# Minibinder design against THEM6

A methionine on a helix of THEM6, a protein from Colubroidea snakes, lies within a site that mixes hydrophobic and charged side chains. The starting binder, a 63-residue protein with three helices, meets this site mainly through helices 3 and 1. All structures and binding effects here are model predictions, and experiments might show otherwise.

Target sequence: MPFTYLYARWLLPSLSDPLQEQQFRSWVLPSDLDLLVHMNNARYPREADMARCEHMVRCGLFQAIRALGGHTMLSASCCRFRRSLHLFERFTIRTRIRGWDHRAFFLEQRFVSARDGFVCAVLLVRQHVTGTTPGTAVEQVCRRKVESPALSEEIQHWLRYNEASSQNLRMESDVQEKSKAP

Starting binder: SDEEFREVRRAARAGDIRELASLYARFARRVARKRSSGESPTDEDEILLVAARRALMDAMENN

Structure prediction before any mutation:
């Protein structure tokens, strides 16, 4: 294991179960505001990215994927905004791996107000894995095979939307290539 | 680098909010600069950023 990953274990508390919910604390800063004195919608994905990175490092999945010669990247997300977060409001991002397939992890991230516990925003995230598979990385961390949890209905609907969108884009590309052929 | 991890650890143990804020800003600027130039942050860049941020938040909550 590289020295970088050893230092991460010194600085970040371990999370032994990658399926365990992780809480990531944050608060709205002046630089995050728009003209309406609430958190800019562009900040939500940035904070969520950091929360996922901490989760993956703490549970060992980041290290396992790198050791297997792999990488991860965000390939899709959607955000539902339910209530604004305001200046200096403290909140947590509750991150949970909801499952995986042969190519990606599916995570849910809830932005929860520390003031009253309201879930202000919810992200669904598809974290794509290359060079290895999610199941292989989880097996390495857990030192046994672990089956993906069953995906909830809402995630299945979202994935069907993603698949349909991808199919439409492939069909558009095929039509354009045929129109350019001699 | 190794030294940057030690800086974070030292500042975190001391509860030094000023130094943690400075470290967090340094790592955040580095990641932002790489992304704007089309480079990918290294594993080290990402871990330093996340660790410094957590240490800063912990220190601020204990104040």
């Amino acid at each position: 294991m590289p020295f970088t990953y050893l230092y991460a274990r010194w600085l970040l508390p371990s999370l032994s179960d990658p399926l365990q919910e992780q809480q990531f604390r944050s608060w709205v800063l002046p630089s995050d505001l728009d003209l309406l004195v609430h958190m800019n919608n562009a900040r939500y994905p940035r904070e969520a990215d950091m929360a996922r990175c901490e989760h993956m490092v703490r549970c060992g999945l980041f290290q396992a994927i790198r050791a297997l010669g792999g990488h991860t990247m965000l390939s899709a997300s959607c955000c539902r905004f339910r209530r604004s977060l305001h200046l200096f409001e403290r909140f947590t991002i509750r991150t949970r791996i909801r499952g995986w397939d042969h190519r990606a992890f599916f995570l849910e991230q809830r932005f929860v107000s520390a003031r009253d516990g309201f879930v202000c925003a919810v992200l669904l995230v598809r974290q794509h894995v290359t060079g290895t598979t999610p199941g292989t990385a989880v097996e390495q961390v857990c030192r046994r095979k672990v089956e993906s949890p069953a995906l909830s209905e809402e995630i299945q609907h979202w994935l069907r939307y993603n698949e349909a969108s991808s199919q439409n884009l492939r069909m558009e590309s095929d039509v354009q290539e045929k129109s350019k052929a001699p | 680098s190794d030294e940057e991890f030690r800086e974070v650890r030292r500042a975190a143990r001391a509860g030094d909010i000023r130094e943690l804020a400075s470290l967090y800003a340094r790592f955040a600027r580095r990641v932002a600069r790489k992304r704007s130039s089309g480079e990918s942050p290294t594993d080290e860049d990402e871990i330093l950023l996340v660790a410094a941020r957590r240490a800063l938040m912990d220190a601020m909550e204990n104040n």

Each design adds swaps to the parent, meaning the best binder so far, and is compared with it. All swaps are in the binder.

Design 1. Asp43Gln/Val50Tyr, both in helix 3, is predicted to impair binding, and the parent stays. In the parent, Asp43 hydrogen-bonds to target Tyr5 and pairs with target Arg66, while Val50 nestles against target Leu12, Cys53 and Glu54. The variant has no reliable placement. A tyrosine ring may be too large for the valine's space, though either swap could be responsible.

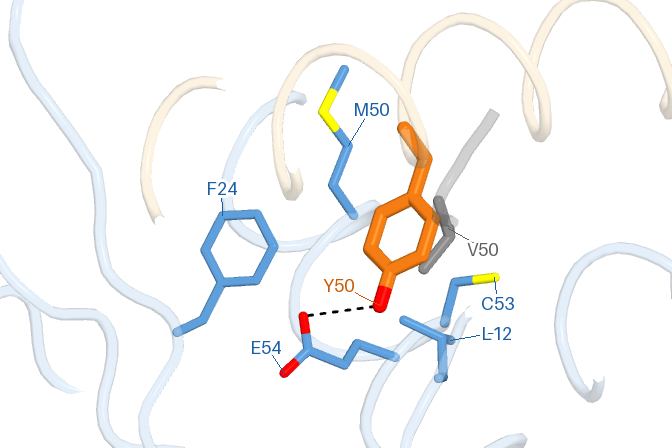
Val50Tyr near target Leu12, Met50, Cys53 and Glu54, with the old side chain gray, the new one orange and target residues blue. In every panel, a dashed line is a polar contact in that particular model; some don't hold up in repeat predictions, and the text doesn't count them.

Design 2. With Tyr24Phe/Ala55Gln, predicted affinity rises, and both swaps carry forward. In helix 2, the tyrosine only grazes target Met50, whereas phenylalanine, lacking the hydroxyl, rests against it. In helix 3, Ala55 has no lasting contact, but glutamine reaches target Leu11 and hydrogen-bonds to its backbone. Either new contact could supply the gain.

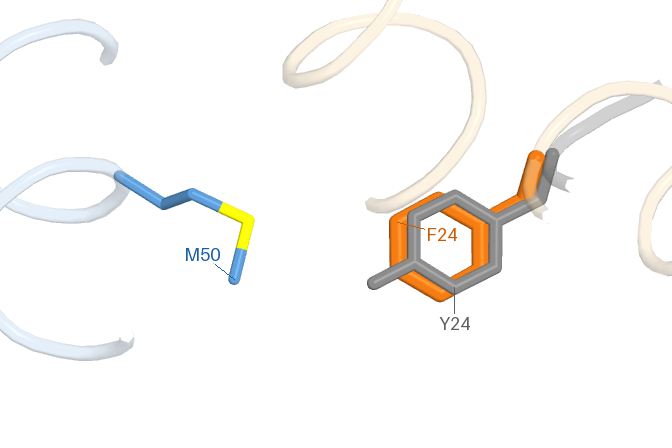
Tyr24Phe beside target Met50.

Design 3. Glu44Lys/Met57Tyr/Asp58Val/Glu61Pro, all in helix 3, leaves predicted affinity about level, so the parent stays. The binder docks differently. Position 57 leaves target Arg25, Ser26 and Trp27 for a patch including Met1, Phe3, Arg46 and Met50, and hydrogen-bonds to target Asp49. Positions 58 and 61 lose their salt bridges to target Arg25, and position 44 leaves target Thr4. The new contacts may offset these losses.

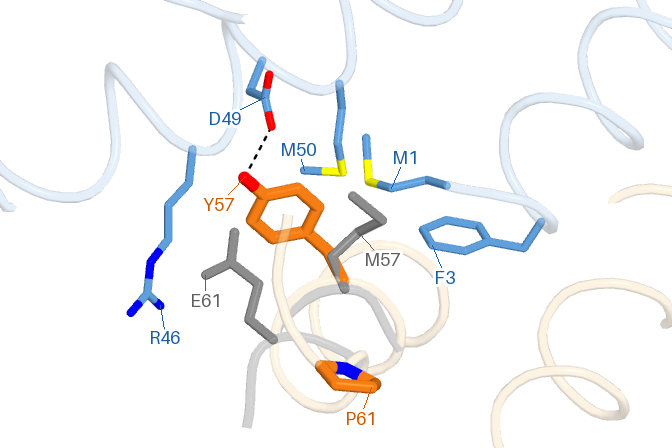
Met57Tyr and Glu61Pro with target Met1, Phe3, Arg46, Asp49 and Met50, the old binder overlaid on the new pose.

Design 4. Asp43Asn/Ala51Ser, in helix 3, gives a poorer predicted binder and is dropped. Asparagine keeps the hydrogen bond to target Tyr5 but loses target Phe62 and the Arg66 salt bridge. Ser51 still touches target Leu11, although binder Ile47 slips off target Ala8. A polar serine may suit this hydrophobic spot less well than alanine, but the two effects cannot be separated.

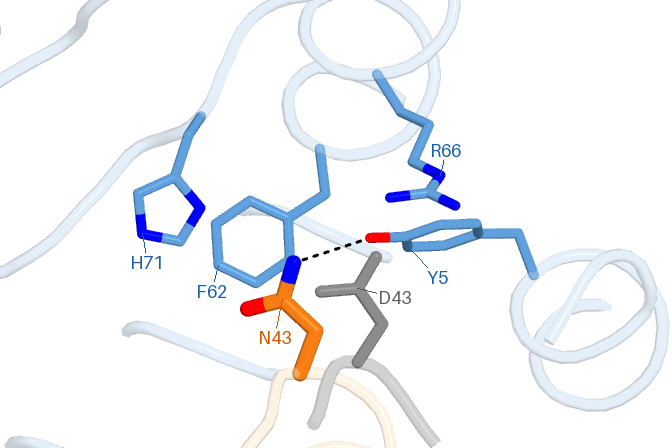
Asp43Asn near target Tyr5, Phe62, Arg66 and His71.

Design 5. The modelled interaction gets much weaker with Phe5Trp/Arg35Lys/Ile47Val/Glu61Ala, which spans all three helices and is not kept. In the parent, Phe5 lies against target Thr4 and Tyr7, Ile47 covers target Thr4, Tyr5 and Ala8, Glu61 pairs with target Arg25, and Arg35 brushes target Asp49. No dependable pose emerges for the variant. Trimming Ile47 and removing the Glu61 charge are both plausible costs.

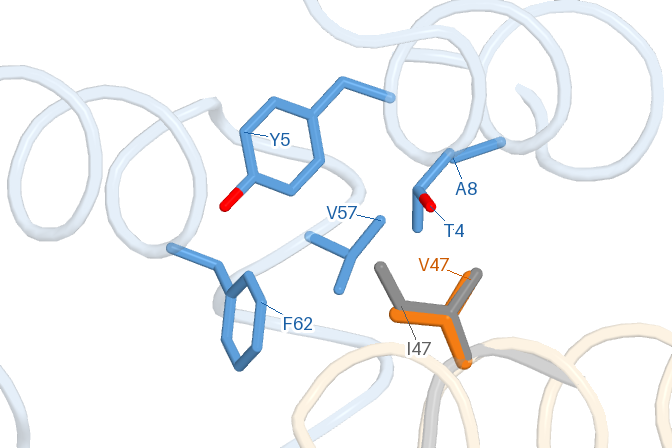
Ile47Val among target Thr4, Tyr5, Ala8, Val57 and Phe62, the variant overlaid on the parent's pose.

Design 6. Asp43Ser/Glu46Ile/Leu49Trp, in helix 3, is predicted to improve binding greatly and becomes the parent. Glu46 hardly meets the target, whereas isoleucine sits against target Val57 and Phe62. Trp49 keeps the leucine's contact with target Met50 and adds Cys53. Binder Arg35 also gains a salt bridge to target Asp49. Ser43 retains only target Phe62, so the aspartate's bonds to target Tyr5 and Arg66 are dispensable in this combination. Better coverage of hydrophobic surface is the likely benefit.

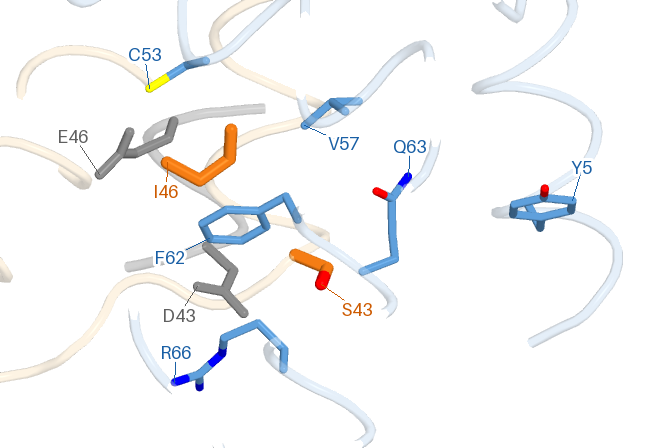
Asp43Ser and Glu46Ile near target Tyr5, Cys53, Val57, Phe62 and Arg66.

Design 7. Predicted affinity falls sharply with Ser43Gln/Ala51Arg, in helix 3, and the parent stays. Gln43 keeps target Phe62 and adds Gln63, but Arg51 only skims target Leu12. Binder Val8, Ile47 and Arg54 lose target Leu11, Ala8 and Leu12, respectively. The longer side chains may be prying the binder off this hydrophobic stretch.

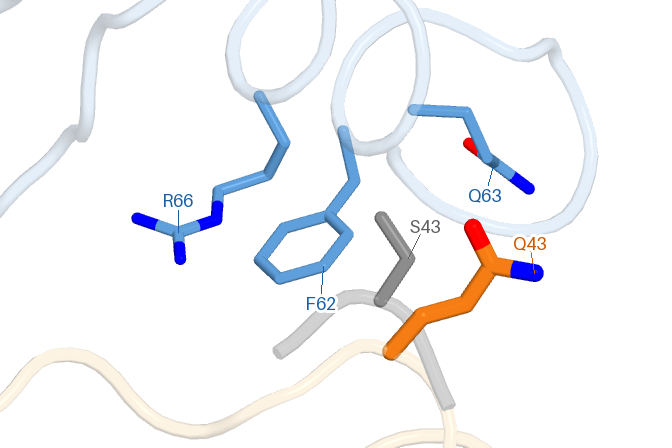
Ser43Gln near target Phe62, Gln63 and Arg66.

Design 8. Arg35Ile/Glu44Arg is predicted to be very harmful and is discarded. Isoleucine in helix 2 cannot replace the arginine's salt bridge to target Asp49, while position 44 in helix 3 remains in marginal contact with target Thr4. Binder Ile46 and Trp49 also lose target Val57 and Cys53, despite gains elsewhere. The salt bridge may help seat this side of the binder.

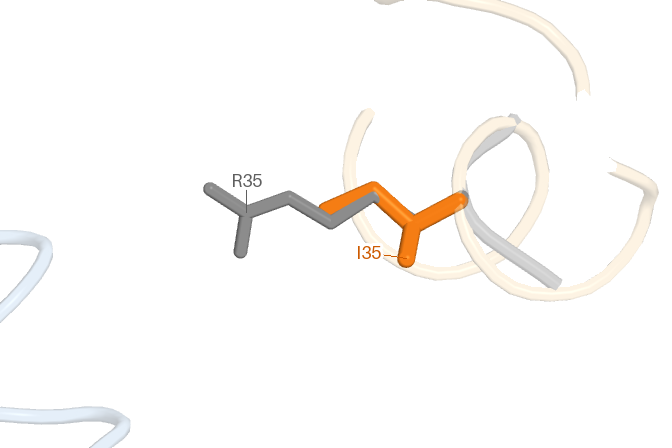
Arg35Ile, the old binder overlaid on the new pose, with no target residue near enough to draw.

Design 9. Gln55Ala/Glu61Pro, in helix 3, weakens the modelled interaction, so the parent stays. Alanine gives up the hydrogen bond to the backbone of target Leu11. Proline gives up target Trp27 and the Arg25 salt bridge, and may also distort the helix end. Two polar links disappear together, and either could matter.

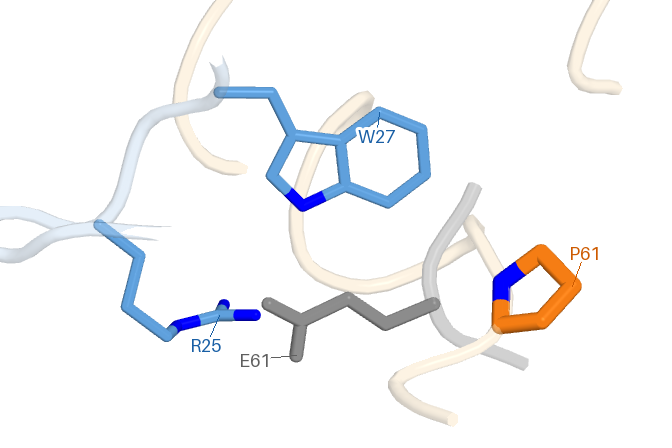
Glu61Pro near target Arg25 and Trp27.

Design 10. Ile46Glu/Trp49Ala/Gln55Ala/Met57Phe, all in helix 3, makes a far poorer predicted binder and is set aside. The parent uses Ile46 on target Val57 and Phe62, Trp49 on target Met50 and Cys53, Gln55 on target Leu11, and Met57 on target Ser26 and Trp27. The variant cannot be placed with confidence, perhaps because so much hydrophobic contact is removed at once.

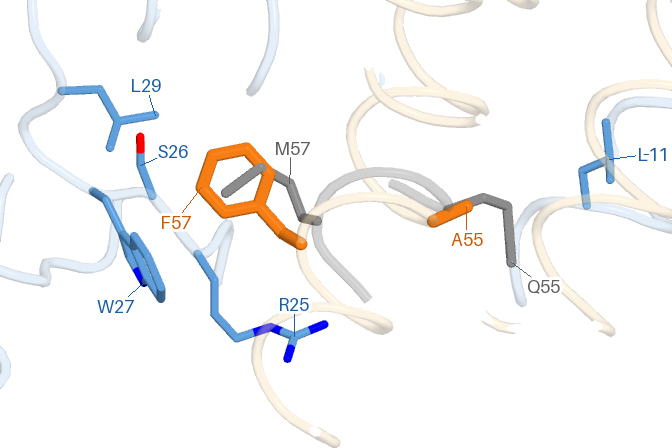
Met57Phe and Gln55Ala near target Leu11, Arg25, Ser26, Trp27 and Leu29.

Design 11. Arg9Gln/Arg53Glu/Glu61Gly is predicted to impair binding severely and goes no further. In the parent's helix 3, Arg53 pairs with target Glu47 and hydrogen-bonds to target Ser26 and the Arg25 backbone, while Glu61 pairs with that same Arg25. Arg9, in helix 1, lies on target Tyr7 and Trp10. The variant's pose is uncertain. Charge reversal at 53 is a strong suspect, since glutamate would repel target Glu47 and cannot donate hydrogen bonds.

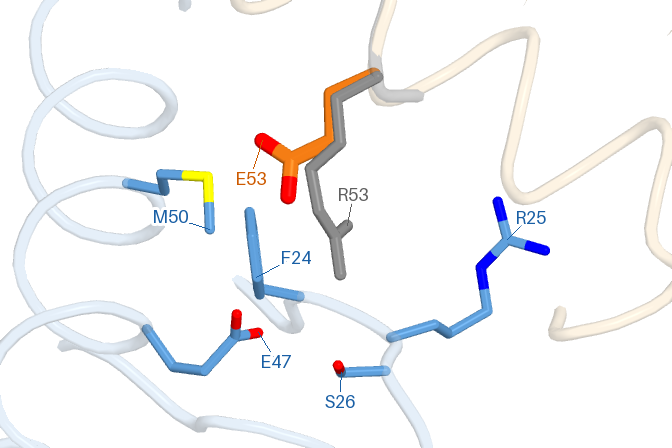
Arg53Glu near target Phe24, Arg25, Ser26, Glu47 and Met50, the variant overlaid on the parent's pose.

Design 12. Arg6Gln/Leu56Tyr is predicted to be harmless but no gain, and the parent stays. In helix 1, position 6 trades side-chain packing against target Tyr7 for a hydrogen bond to it. Position 56, in helix 3, has no persistent target contact with either residue, which may explain its tolerance.

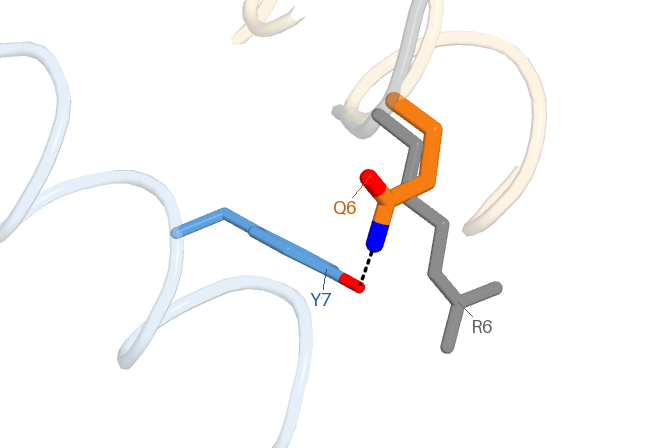
Arg6Gln beside target Tyr7.

Design 13. The modelled interaction gets stronger with Arg13Tyr/Asp58Asn, and both swaps are kept. Tyr13, in helix 1, lightly touches target Trp10, where arginine has no regular partner. Asn58, in helix 3, replaces a salt bridge to target Arg25 with a hydrogen bond. These small changes do not clearly explain the gain.

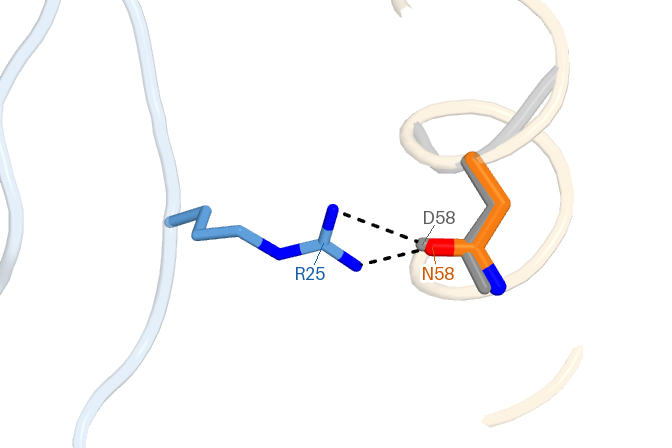
Asp58Asn beside target Arg25.

Design 14. Asp2Pro/Asn58Gln/Met60Ile lowers predicted affinity and is dropped. Position 2, in helix 1, is peripheral before and after. In helix 3, Ile60 keeps the methionine's contact with target Trp27, but Gln58 loses the hydrogen bond to target Arg25. Glutamine's extra carbon may put its amide out of position.

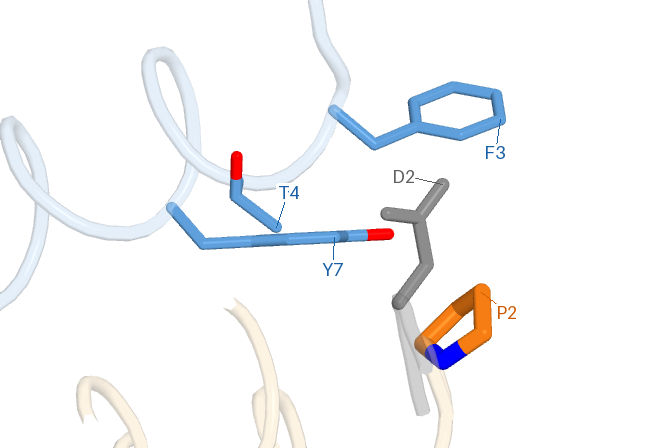
Asp2Pro near target Phe3, Thr4 and Tyr7.

Design 15. Asp2Gly/Ser40Ile/Glu44Ser/Arg54Phe is predicted to be helpful and becomes the parent. In helix 3, Phe54 keeps the arginine's contacts with target Leu12 and Pro13. It forfeits a salt bridge to target Glu54, but no longer holds a positive charge near target Arg25 and Arg58, which may be a favorable trade. Nearby in the same helix, Ser44 gains a hydrogen bond to target Thr4. In the loop, Ile40 leans on target His71 in place of serine's hydrogen bond, while Gly2 remains peripheral. No single swap can take the credit.

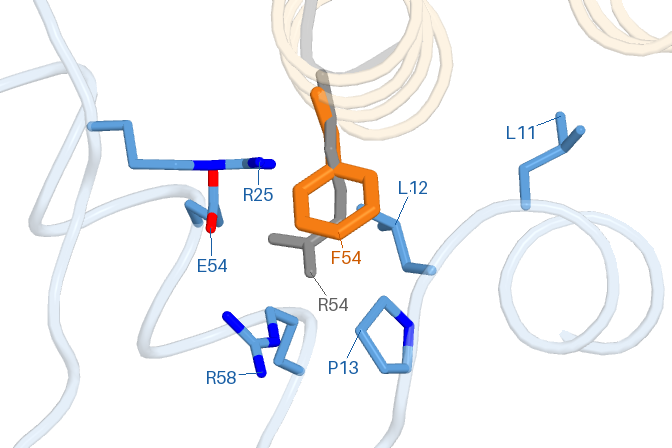
Arg54Phe near target Leu11, Leu12, Pro13, Arg25, Glu54 and Arg58.

Design 16. Predicted affinity falls with Phe5Tyr/Pro41Ala/Ala51Leu, so the parent stays. Position 5, in helix 1, loses target Tyr7, while position 41, in the loop, keeps its backbone hydrogen bond to target Arg66. Leu51, in helix 3, holds target Leu11 but loses Leu12, and binder Ile47 leaves target Ala8. That last loss accompanies serine, arginine and leucine at 51 alike, suggesting little room beyond alanine.

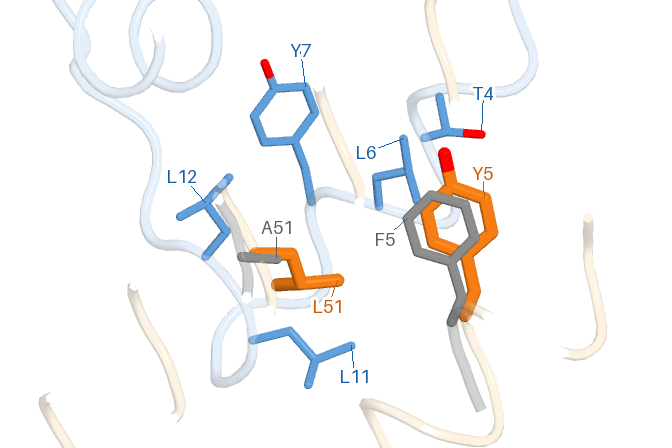
Ala51Leu and Phe5Tyr near target Thr4, Leu6, Tyr7, Leu11 and Leu12.

The best overall is design 15, which also carries the swaps of designs 2, 6 and 13. It is a far better predicted binder than the start, with a confidently modelled interface.

Final binder: SGEEFREVRRAAYAGDIRELASLFARFARRVARKRSSGEIPTSSDIILWVAARFQLMNAMENN

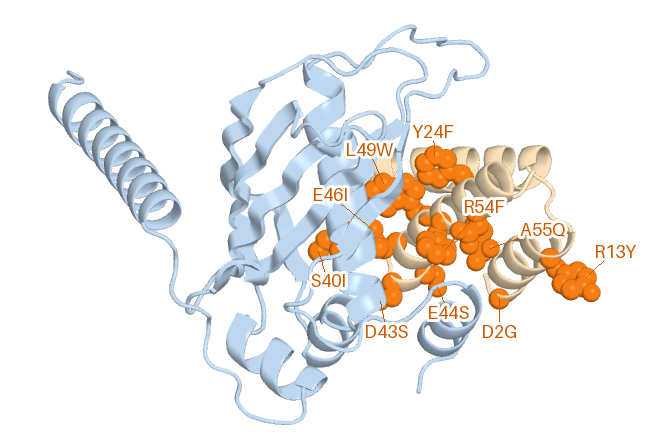
The final complex, with the target pale blue, the binder pale orange and side chains that differ from the start as orange spheres.

Because swaps come in groups, preferences at single positions are inferences. The predictions favor a hydrophobic face on binder helix 3: Ile46 and Ile47 against target Phe62, Trp49 and Val50 against target Met50 and Cys53, and Phe54 against target Leu12 and Pro13. Binder Phe24 adds cover on target Met50, Phe5 meets target Tyr7, and methionines at 57 and 60 meet target Trp27. Small side chains are favored at binder positions 43, 44 and 51.

Around this core, the predictions favor matched polar partners: binder Arg53 for target Glu47, Arg35 for target Asp49, Gln55 for the target Leu11 backbone, and Asn58 and Glu61 for target Arg25. They argue against enlarging binder positions 50 or 51, placing glutamine at 43, stripping hydrophobic bulk from 46, 47 or 49, and removing or reversing the charges at 35, 53 and 61.